# Exploring a minibinder's interface with cardiotrophin-like cytokine factor 1

The target is cardiotrophin-like cytokine factor 1 from Neopterygii.

Target sequence: MDPSHNLASERSSIESTYELTKYLEYQLKEIKDVYLTYLGPPFNEKDFSPPRPNSTALTLPSAATRLELWHGLENQARLAQNQRAYSILLAAVRELARSTLCPSLKTSLLHFCTGLDGLLGSISALMNSLGYSSPAQAAAGESLLAARPTMNDFARKVEGFWILRELQSWLWRSAKDFNRLKKRLR

Starting binder: SSDPDPYYPREYLIKMLPIFLVYLAKFLRRKGKSPEEIDEAVNEIKASDDTLIAKAELIMRLF

Structure prediction before any mutation:
Amino acid sequence: MDPSHNLASERSSIESTYELTKYLEYQLKEIKDVYLTYLGPPFNEKDFSPPRPNSTALTLPSAATRLELWHGLENQARLAQNQRAYSILLAAVRELARSTLCPSLKTSLLHFCTGLDGLLGSISALMNSLGYSSPAQAAAGESLLAARPTMNDFARKVEGFWILRELQSWLWRSAKDFNRLKKRLR
Amino acid sequence: SSDPDPYYPREYLIKMLPIFLVYLAKFLRRKGKSPEEIDEAVNEIKASDDTLIAKAELIMRLF
């Protein structure tokens, strides 16, 4: 195995993953504007920031980690947390798209899911290329979502709001993780 | 079911309802409601014997 060939290939893969992350961040901003308008007040109000739900039916992965804990993570742990987070969030956005009745918004959410699936695949391929193993590789998010009871309208709106908010936070965090990884490879 | 809401613990709904009521009051003020009309609407919701989730749904309908 030629180390210089591997390094160039890995740097290219990291850059591609970073660029996809930034593209999805932009795409999500547009979708979120439309979705919050669709939900209406109070979800579309400036400064509306409800407490994060502690739902027994769905626990979204939180990008909000104490600074010391996140900054102390090594690259393998960062990538593993990204992989798990997007596995759950992709399943959540797929369900959001399925339950959304507005055709144009549903189409936008489905296209976004294709991009998220690509990001998850890129992260997984990068982990394999770097020789990192994931501690657990399960469709845990899809299993949790499949077991949920039928949502009332209030729960549906609150959940949709938080899915997009957590996703925005994760894409922001992931971009920083990929930049850190690129620097550590030189 | 007639049991507790399967999606939200009581503690979350207790925390969320006052926040939603604040935004409802702001919304009604922008719609031109008098302070007395706003207080009446908010107090009626607070005083009702509805479940917490039913109160949340009522608030959403008033937006």

All structures and binding changes here come from a computational model, not from measurements.

## Step 1: What does Tyr12→Trp do in the binder's first helix?

Prediction: Affinity is expected to stay about the same. Tyr12 lies against target Pro51, Arg52 and Pro53 and hydrogen bonds to the Pro51 backbone. The larger tryptophan keeps that bond, adds another to the Arg52 backbone and reaches target Phe154 and Val158. The added contacts bring no clear benefit, so the starting design remains the parent.

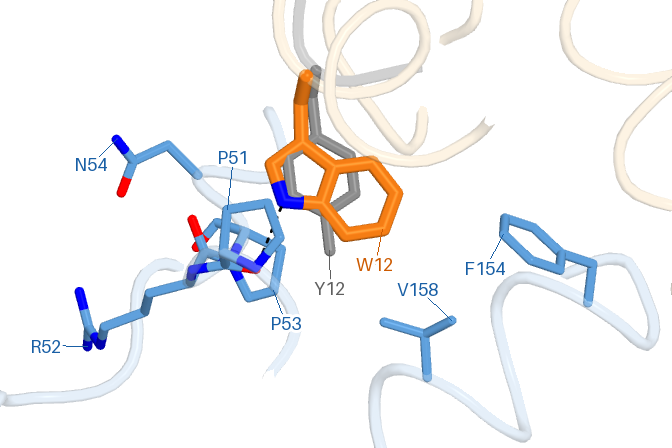
Tyr12→Trp near target Pro51, Arg52, Pro53 and Phe154, with the old side chain gray, the new one orange and target residues blue. Throughout, dashed lines are the polar contacts of just the one model drawn; the text goes by what most predictions agree on, which may be fewer bonds.

## Step 2: How does Pro9→Ser + Ile53→Leu fare?

Prediction: Binding is predicted to change little, and the parent stays. Loop position 9 only grazes target Asn54 with either residue. In helix 3, leucine preserves isoleucine's hydrophobic contact with target Phe154 but lets go of Asn152.

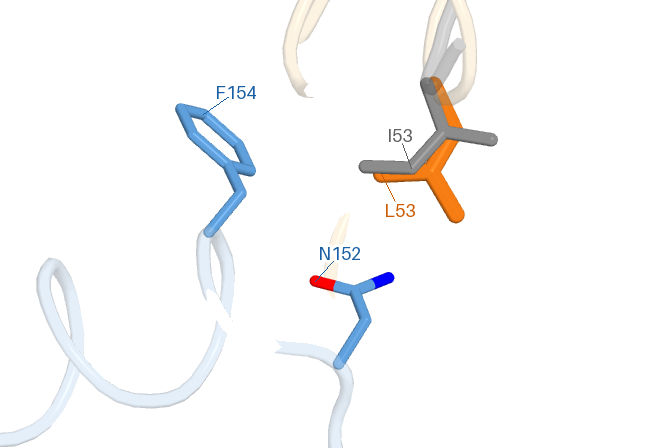
Ile53→Leu beside target Asn152 and Phe154.

## Step 3: What follows from Tyr12→Phe + Lys15→Gly?

Prediction: The pair is expected to reduce affinity and is dropped. Phenylalanine lacks the hydroxyl that bonds to the target's Pro51 backbone, and glycine gives up Lys15's contact with the same proline. Glycine can also loosen a helix. Either substitution could be responsible.

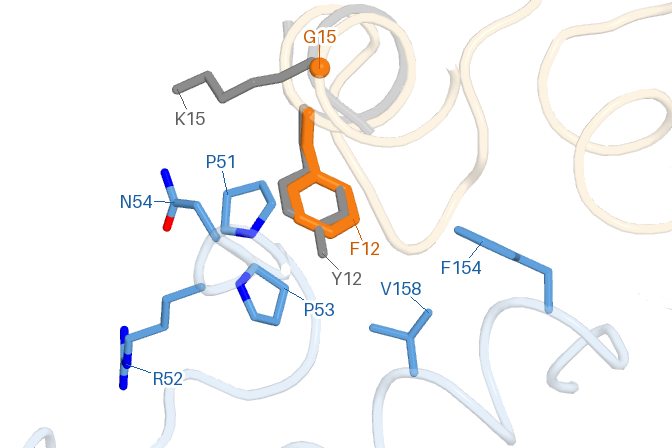
Tyr12→Phe + Lys15→Gly around target Pro51, Arg52, Pro53 and Phe154.

## Step 4: What about Ile19→Lys + Phe63→Leu?

Prediction: Together they are predicted to impair binding severely. In the parent, Ile19 in helix 1 touches target Pro51, while the terminal Phe63 covers target Pro41 and Pro42. The variant cannot be placed reliably and is discarded. A charge at one nonpolar contact, a smaller side chain at the other, or both may be the cause.

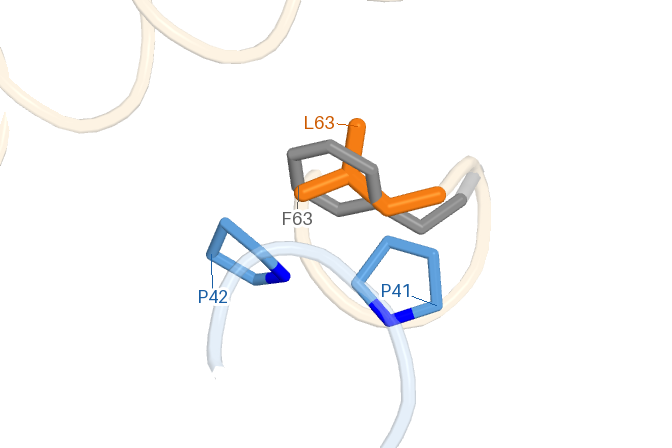
Phe63→Leu with target Pro41 and Pro42.

## Step 5: How does Met16→Arg affect binding?

Prediction: Arginine is expected to reduce affinity sharply, so methionine stays. From helix 1, Met16 rests against target Pro50 and Pro51. No dependable bound structure emerges for the variant, but those nonpolar rings would plausibly offer a buried charge little compensation for leaving water.

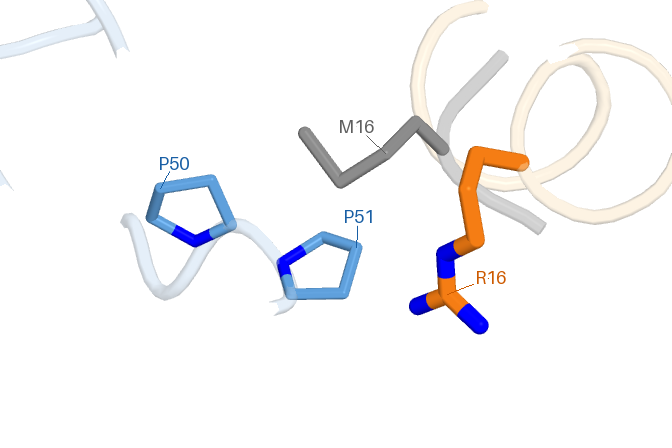
Met16→Arg next to target Pro50 and Pro51.

## Step 6: What happens with Tyr7→Leu?

Prediction: Expected affinity holds steady, and the parent is kept. Tyr7, in the binder's opening loop, contacts target Ala57, Pro149, Thr150, Met151 and Ala155. Leucine retains Ala57, Pro149 and Met151 but loses the hydrogen bond to Pro149's backbone, suggesting that hydrophobic contact is enough here.

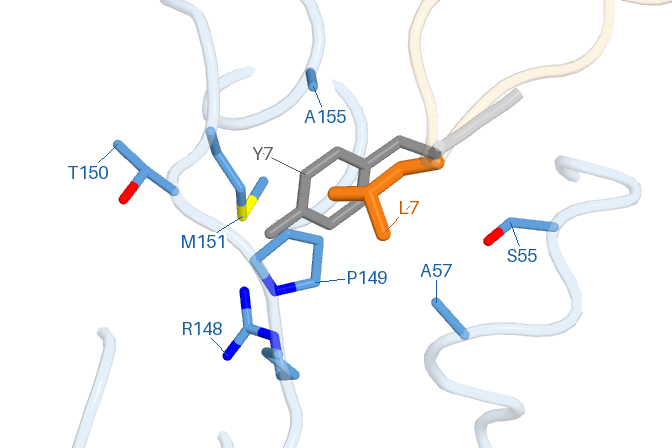
Tyr7→Leu among target Ala57, Pro149, Thr150 and Met151.

## Step 7: What does Pro6→Glu + Tyr7→Trp change?

Prediction: The combination is predicted to leave binding much as it is, and is not adopted. Glutamate loses Pro6's contacts with target Thr56 and Pro149. Tryptophan, like leucine, still meets target Ala57, Pro149 and Met151, a patch that seems to accept different hydrophobic shapes.

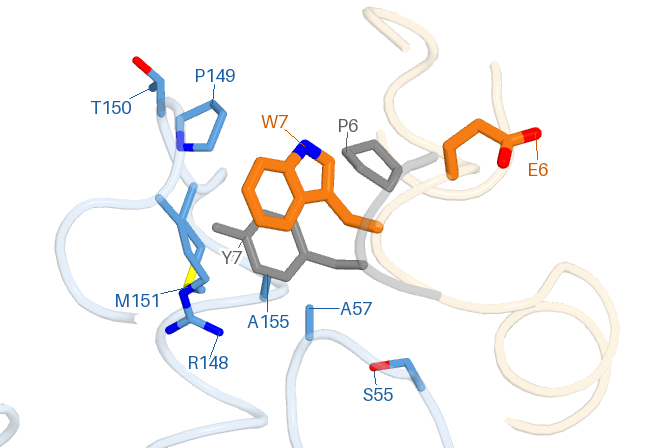
Pro6→Glu + Tyr7→Trp near target Ala57, Pro149 and Met151.

## Step 8: How does Tyr8→Arg + Met60→Leu compare?

Prediction: These substitutions are predicted to impair binding, and neither is kept. The binder's loop residue Tyr8 nestles among target Pro53, Phe154, Ala155 and Val158, hydrogen bonding to Ala155's backbone. Arginine makes no lasting contact. In helix 3, Leu60 keeps methionine's contact with target Phe154 but loses Pro42 and Phe43, so both positions may contribute.

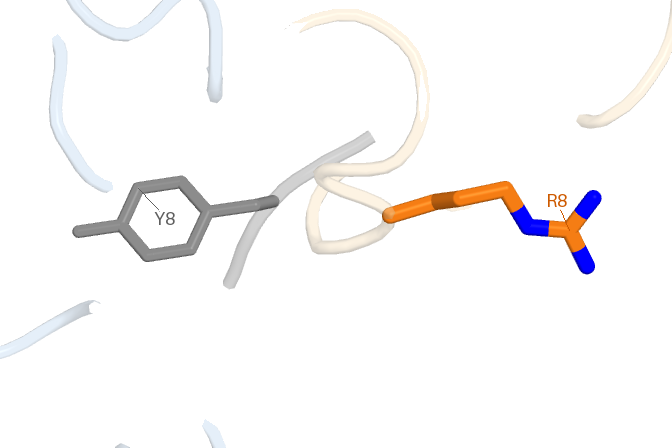
Tyr8→Arg, with the old binder overlaid on the new pose and no target residue close enough to draw.

## Step 9: What comes of Ser2→Asn + Lys26→Arg?

Prediction: This pair is expected to enhance affinity, and the variant becomes the parent. Position 2 has no stable target contact before or after. Lys26 in helix 1 has none either, whereas arginine forms salt bridges with target Glu45 and Asp47. Its broad, positively charged tip suits those acids, although the paired change cannot establish that the bridges cause the gain.

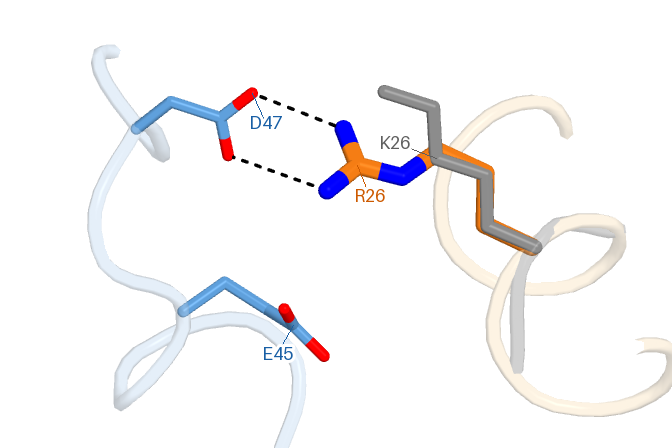
Lys26→Arg with target Glu45 and Asp47.

## Step 10: What is the effect of Pro6→Ala + Lys15→Gly?

Prediction: Little change in binding is predicted, leaving the parent in place. Ala6 brushes target Thr56, and Gly15 again loses target Pro51. Meanwhile, binder Tyr7 and Tyr8 gain hydrogen bonds to target Arg148 and Glu159, respectively. Tolerance of glycine here hints that Tyr12's hydroxyl matters in step 3, though the backgrounds differ.

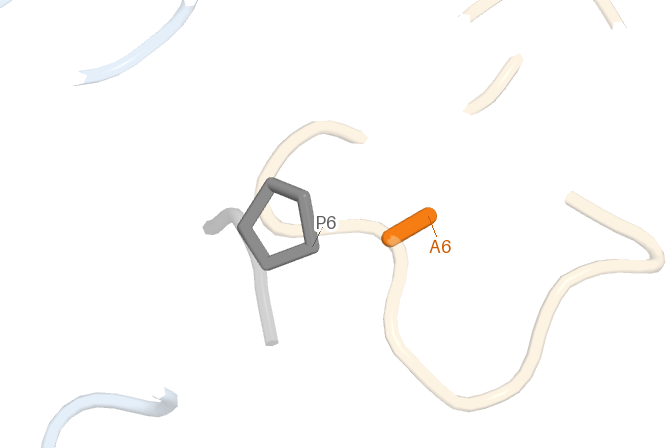
Pro6→Ala, with the old binder superimposed on the new pose and no target residue within drawing range.

## Step 11: Where does Tyr23→Ile lead?

Prediction: Isoleucine is predicted to impair binding greatly and is rejected. Tyr23 in helix 1 lies against target Pro42, Glu45, Asp47 and Phe48, hydrogen bonding to Asp47's backbone and side chain. The variant has no trustworthy pose. A short, branched side chain probably cannot replace tyrosine's combination of flat ring and polar tip.

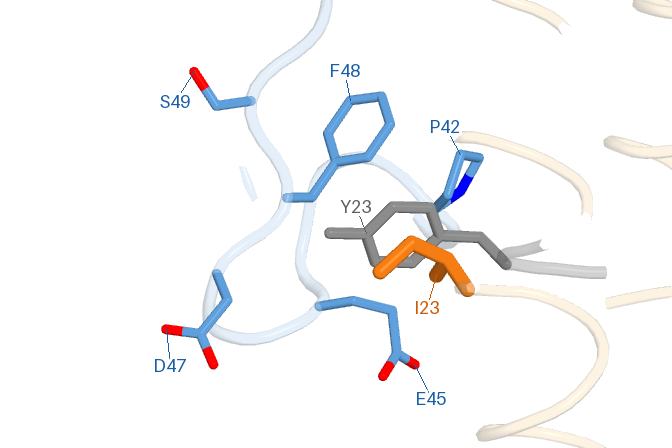
Tyr23→Ile among target Pro42, Glu45, Asp47 and Phe48.

## Step 12: How does Tyr7→Asn fare?

Prediction: This substitution is expected to reduce affinity, so tyrosine remains. In the current parent, Tyr7 touches target Met151 and its backbone bonds to target Ser55; asparagine sustains neither interaction. Given the tolerance of leucine and tryptophan earlier, asparagine is probably too small and polar.

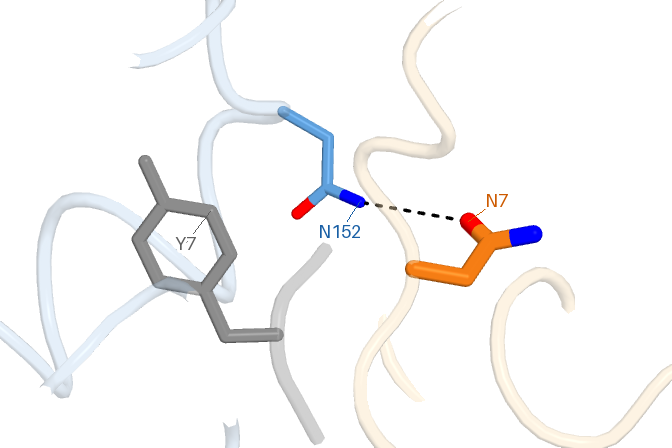
Tyr7→Asn near target Asn152, with the old binder overlaid on the new pose.

## Step 13: What does Tyr8→Arg + Phe20→Asp do?

Prediction: The two are expected to reduce affinity drastically and are discarded. Phe20 in helix 1 sits in a hydrophobic cluster of target Pro42, Phe43, Phe48 and Phe154, where aspartate's charge would likely be costly. Binder Tyr8 also loses the ring that meets target Pro53 and Val158. The variant's placement is uncertain, and neither substitution is tested alone.

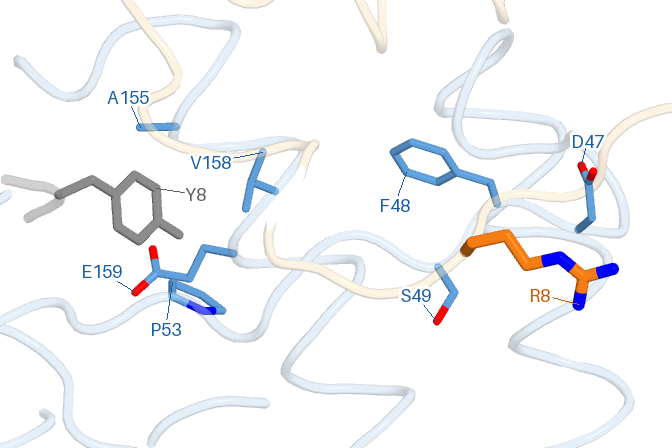
Tyr8→Arg, with the variant laid onto the parent's pose near target Pro53, Ala155 and Val158.

## Step 14: What happens with Phe63→Met?

Prediction: Methionine is predicted to improve binding and joins the parent. It touches target Pro41 and Pro42, just as phenylalanine does. Elsewhere, binder Tyr12, Met16 and Ile19 gain contacts with target Val158, Phe154 and Phe48, respectively, while binder Phe27 and Met60 lose their proline contacts. A flexible terminal side chain may let the binder settle differently, but the local contacts do not explain the gain.

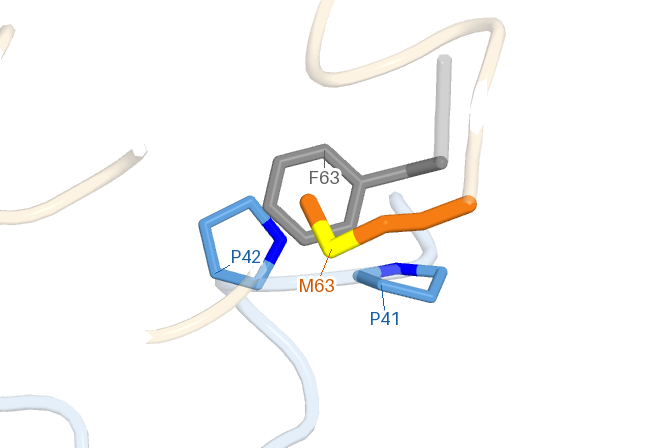
Phe63→Met beside target Pro41 and Pro42.

## Step 15: What about Ile53→Val + Ala56→Leu?

Prediction: These helix 3 substitutions are expected to enhance affinity, and both are carried forward. The smaller Val53 keeps target Asn152 but leaves Phe154, while Leu56 offers that ring more hydrophobic surface than alanine does. Binder Pro6 and Tyr8 also gain hydrogen bonds to target Asn152 and Ala155, respectively. Shifting bulk along the helix may give a better fit, though the credit belongs to the pair.

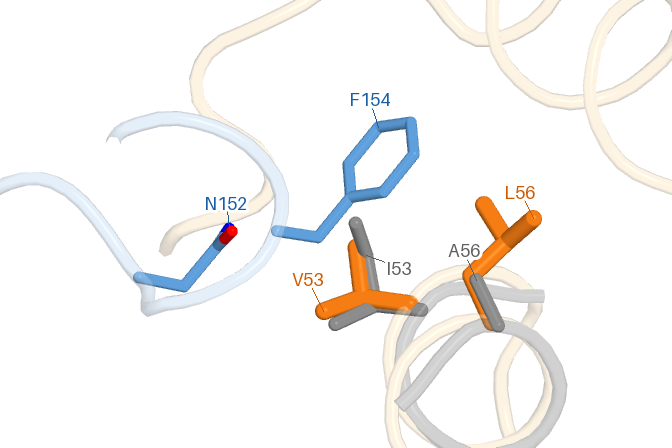
Ile53→Val + Ala56→Leu with target Asn152 and Phe154.

## Step 16: How does Pro18→Ala compare?

Prediction: Predicted binding is essentially unchanged, so the parent stands. Alanine usually suits a helix better than proline, but neither residue engages the target from this spot in helix 1. Binder Tyr7 loses a hydrogen bond to target Glu159 at no evident cost.

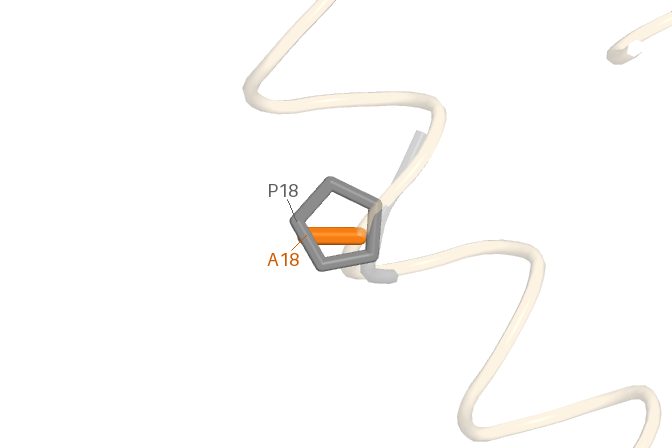
Pro18→Ala, with no target residue near enough to show.

## Step 17: What follows from Arg26→His?

Prediction: Affinity is expected to remain similar, and arginine is retained. Histidine loses the salt bridges to target Glu45 and Asp47, and binder Tyr23 loses part of its hold on Asp47. The contacts do not explain this tolerance, which cautions against crediting step 9 to the bridges alone.

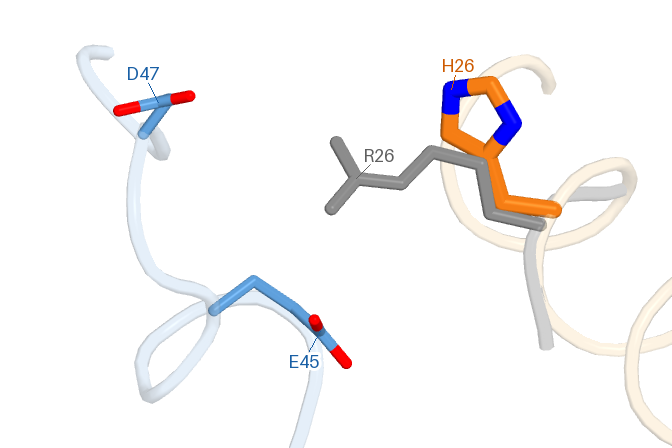
Arg26→His near target Glu45 and Asp47.

## The resulting design

The best design is the parent from step 15, carrying Ser2→Asn + Lys26→Arg + Ile53→Val + Ala56→Leu + Phe63→Met. Together these are predicted to improve binding greatly over the start, with a confidently modelled interface.

Final binder: SNDPDPYYPREYLIKMLPIFLVYLARFLRRKGKSPEEIDEAVNEIKASDDTLVAKLELIMRLM

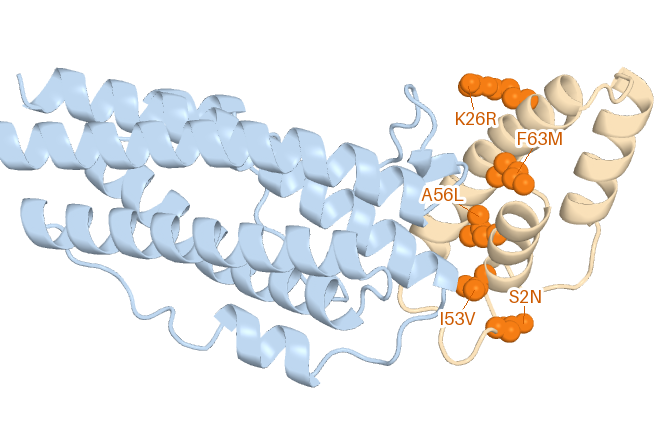
The final complex, with the target pale blue, the binder pale orange and side chains that differ from the start as orange spheres.

## What this target wants from a binder

The predictions favor hydrophobic coverage of target Phe154, supplied by binder Tyr8, Leu13, Met16, Phe20, Leu56 and Met60, with Leu56 accompanied by the smaller Val53. They also favor nonpolar partners for the target's prolines: binder Met16 and Ile19 at Pro51, and methionine over phenylalanine at binder position 63, against Pro41 and Pro42.

Aromatic side chains that can donate hydrogen bonds appear to suit binder positions 8, 12 and 23, while position 7 accepts several sizeable hydrophobic residues. Binder Arg26 and Arg30 complement the target's acidic patch around Glu45, although the bridges from position 26 seem dispensable.

The clearest things to avoid in the binder are arginine at 16, isoleucine at 23 and asparagine at 7. Charges at 8, 19 and 20 also look unfavorable, but that evidence comes only from paired substitutions.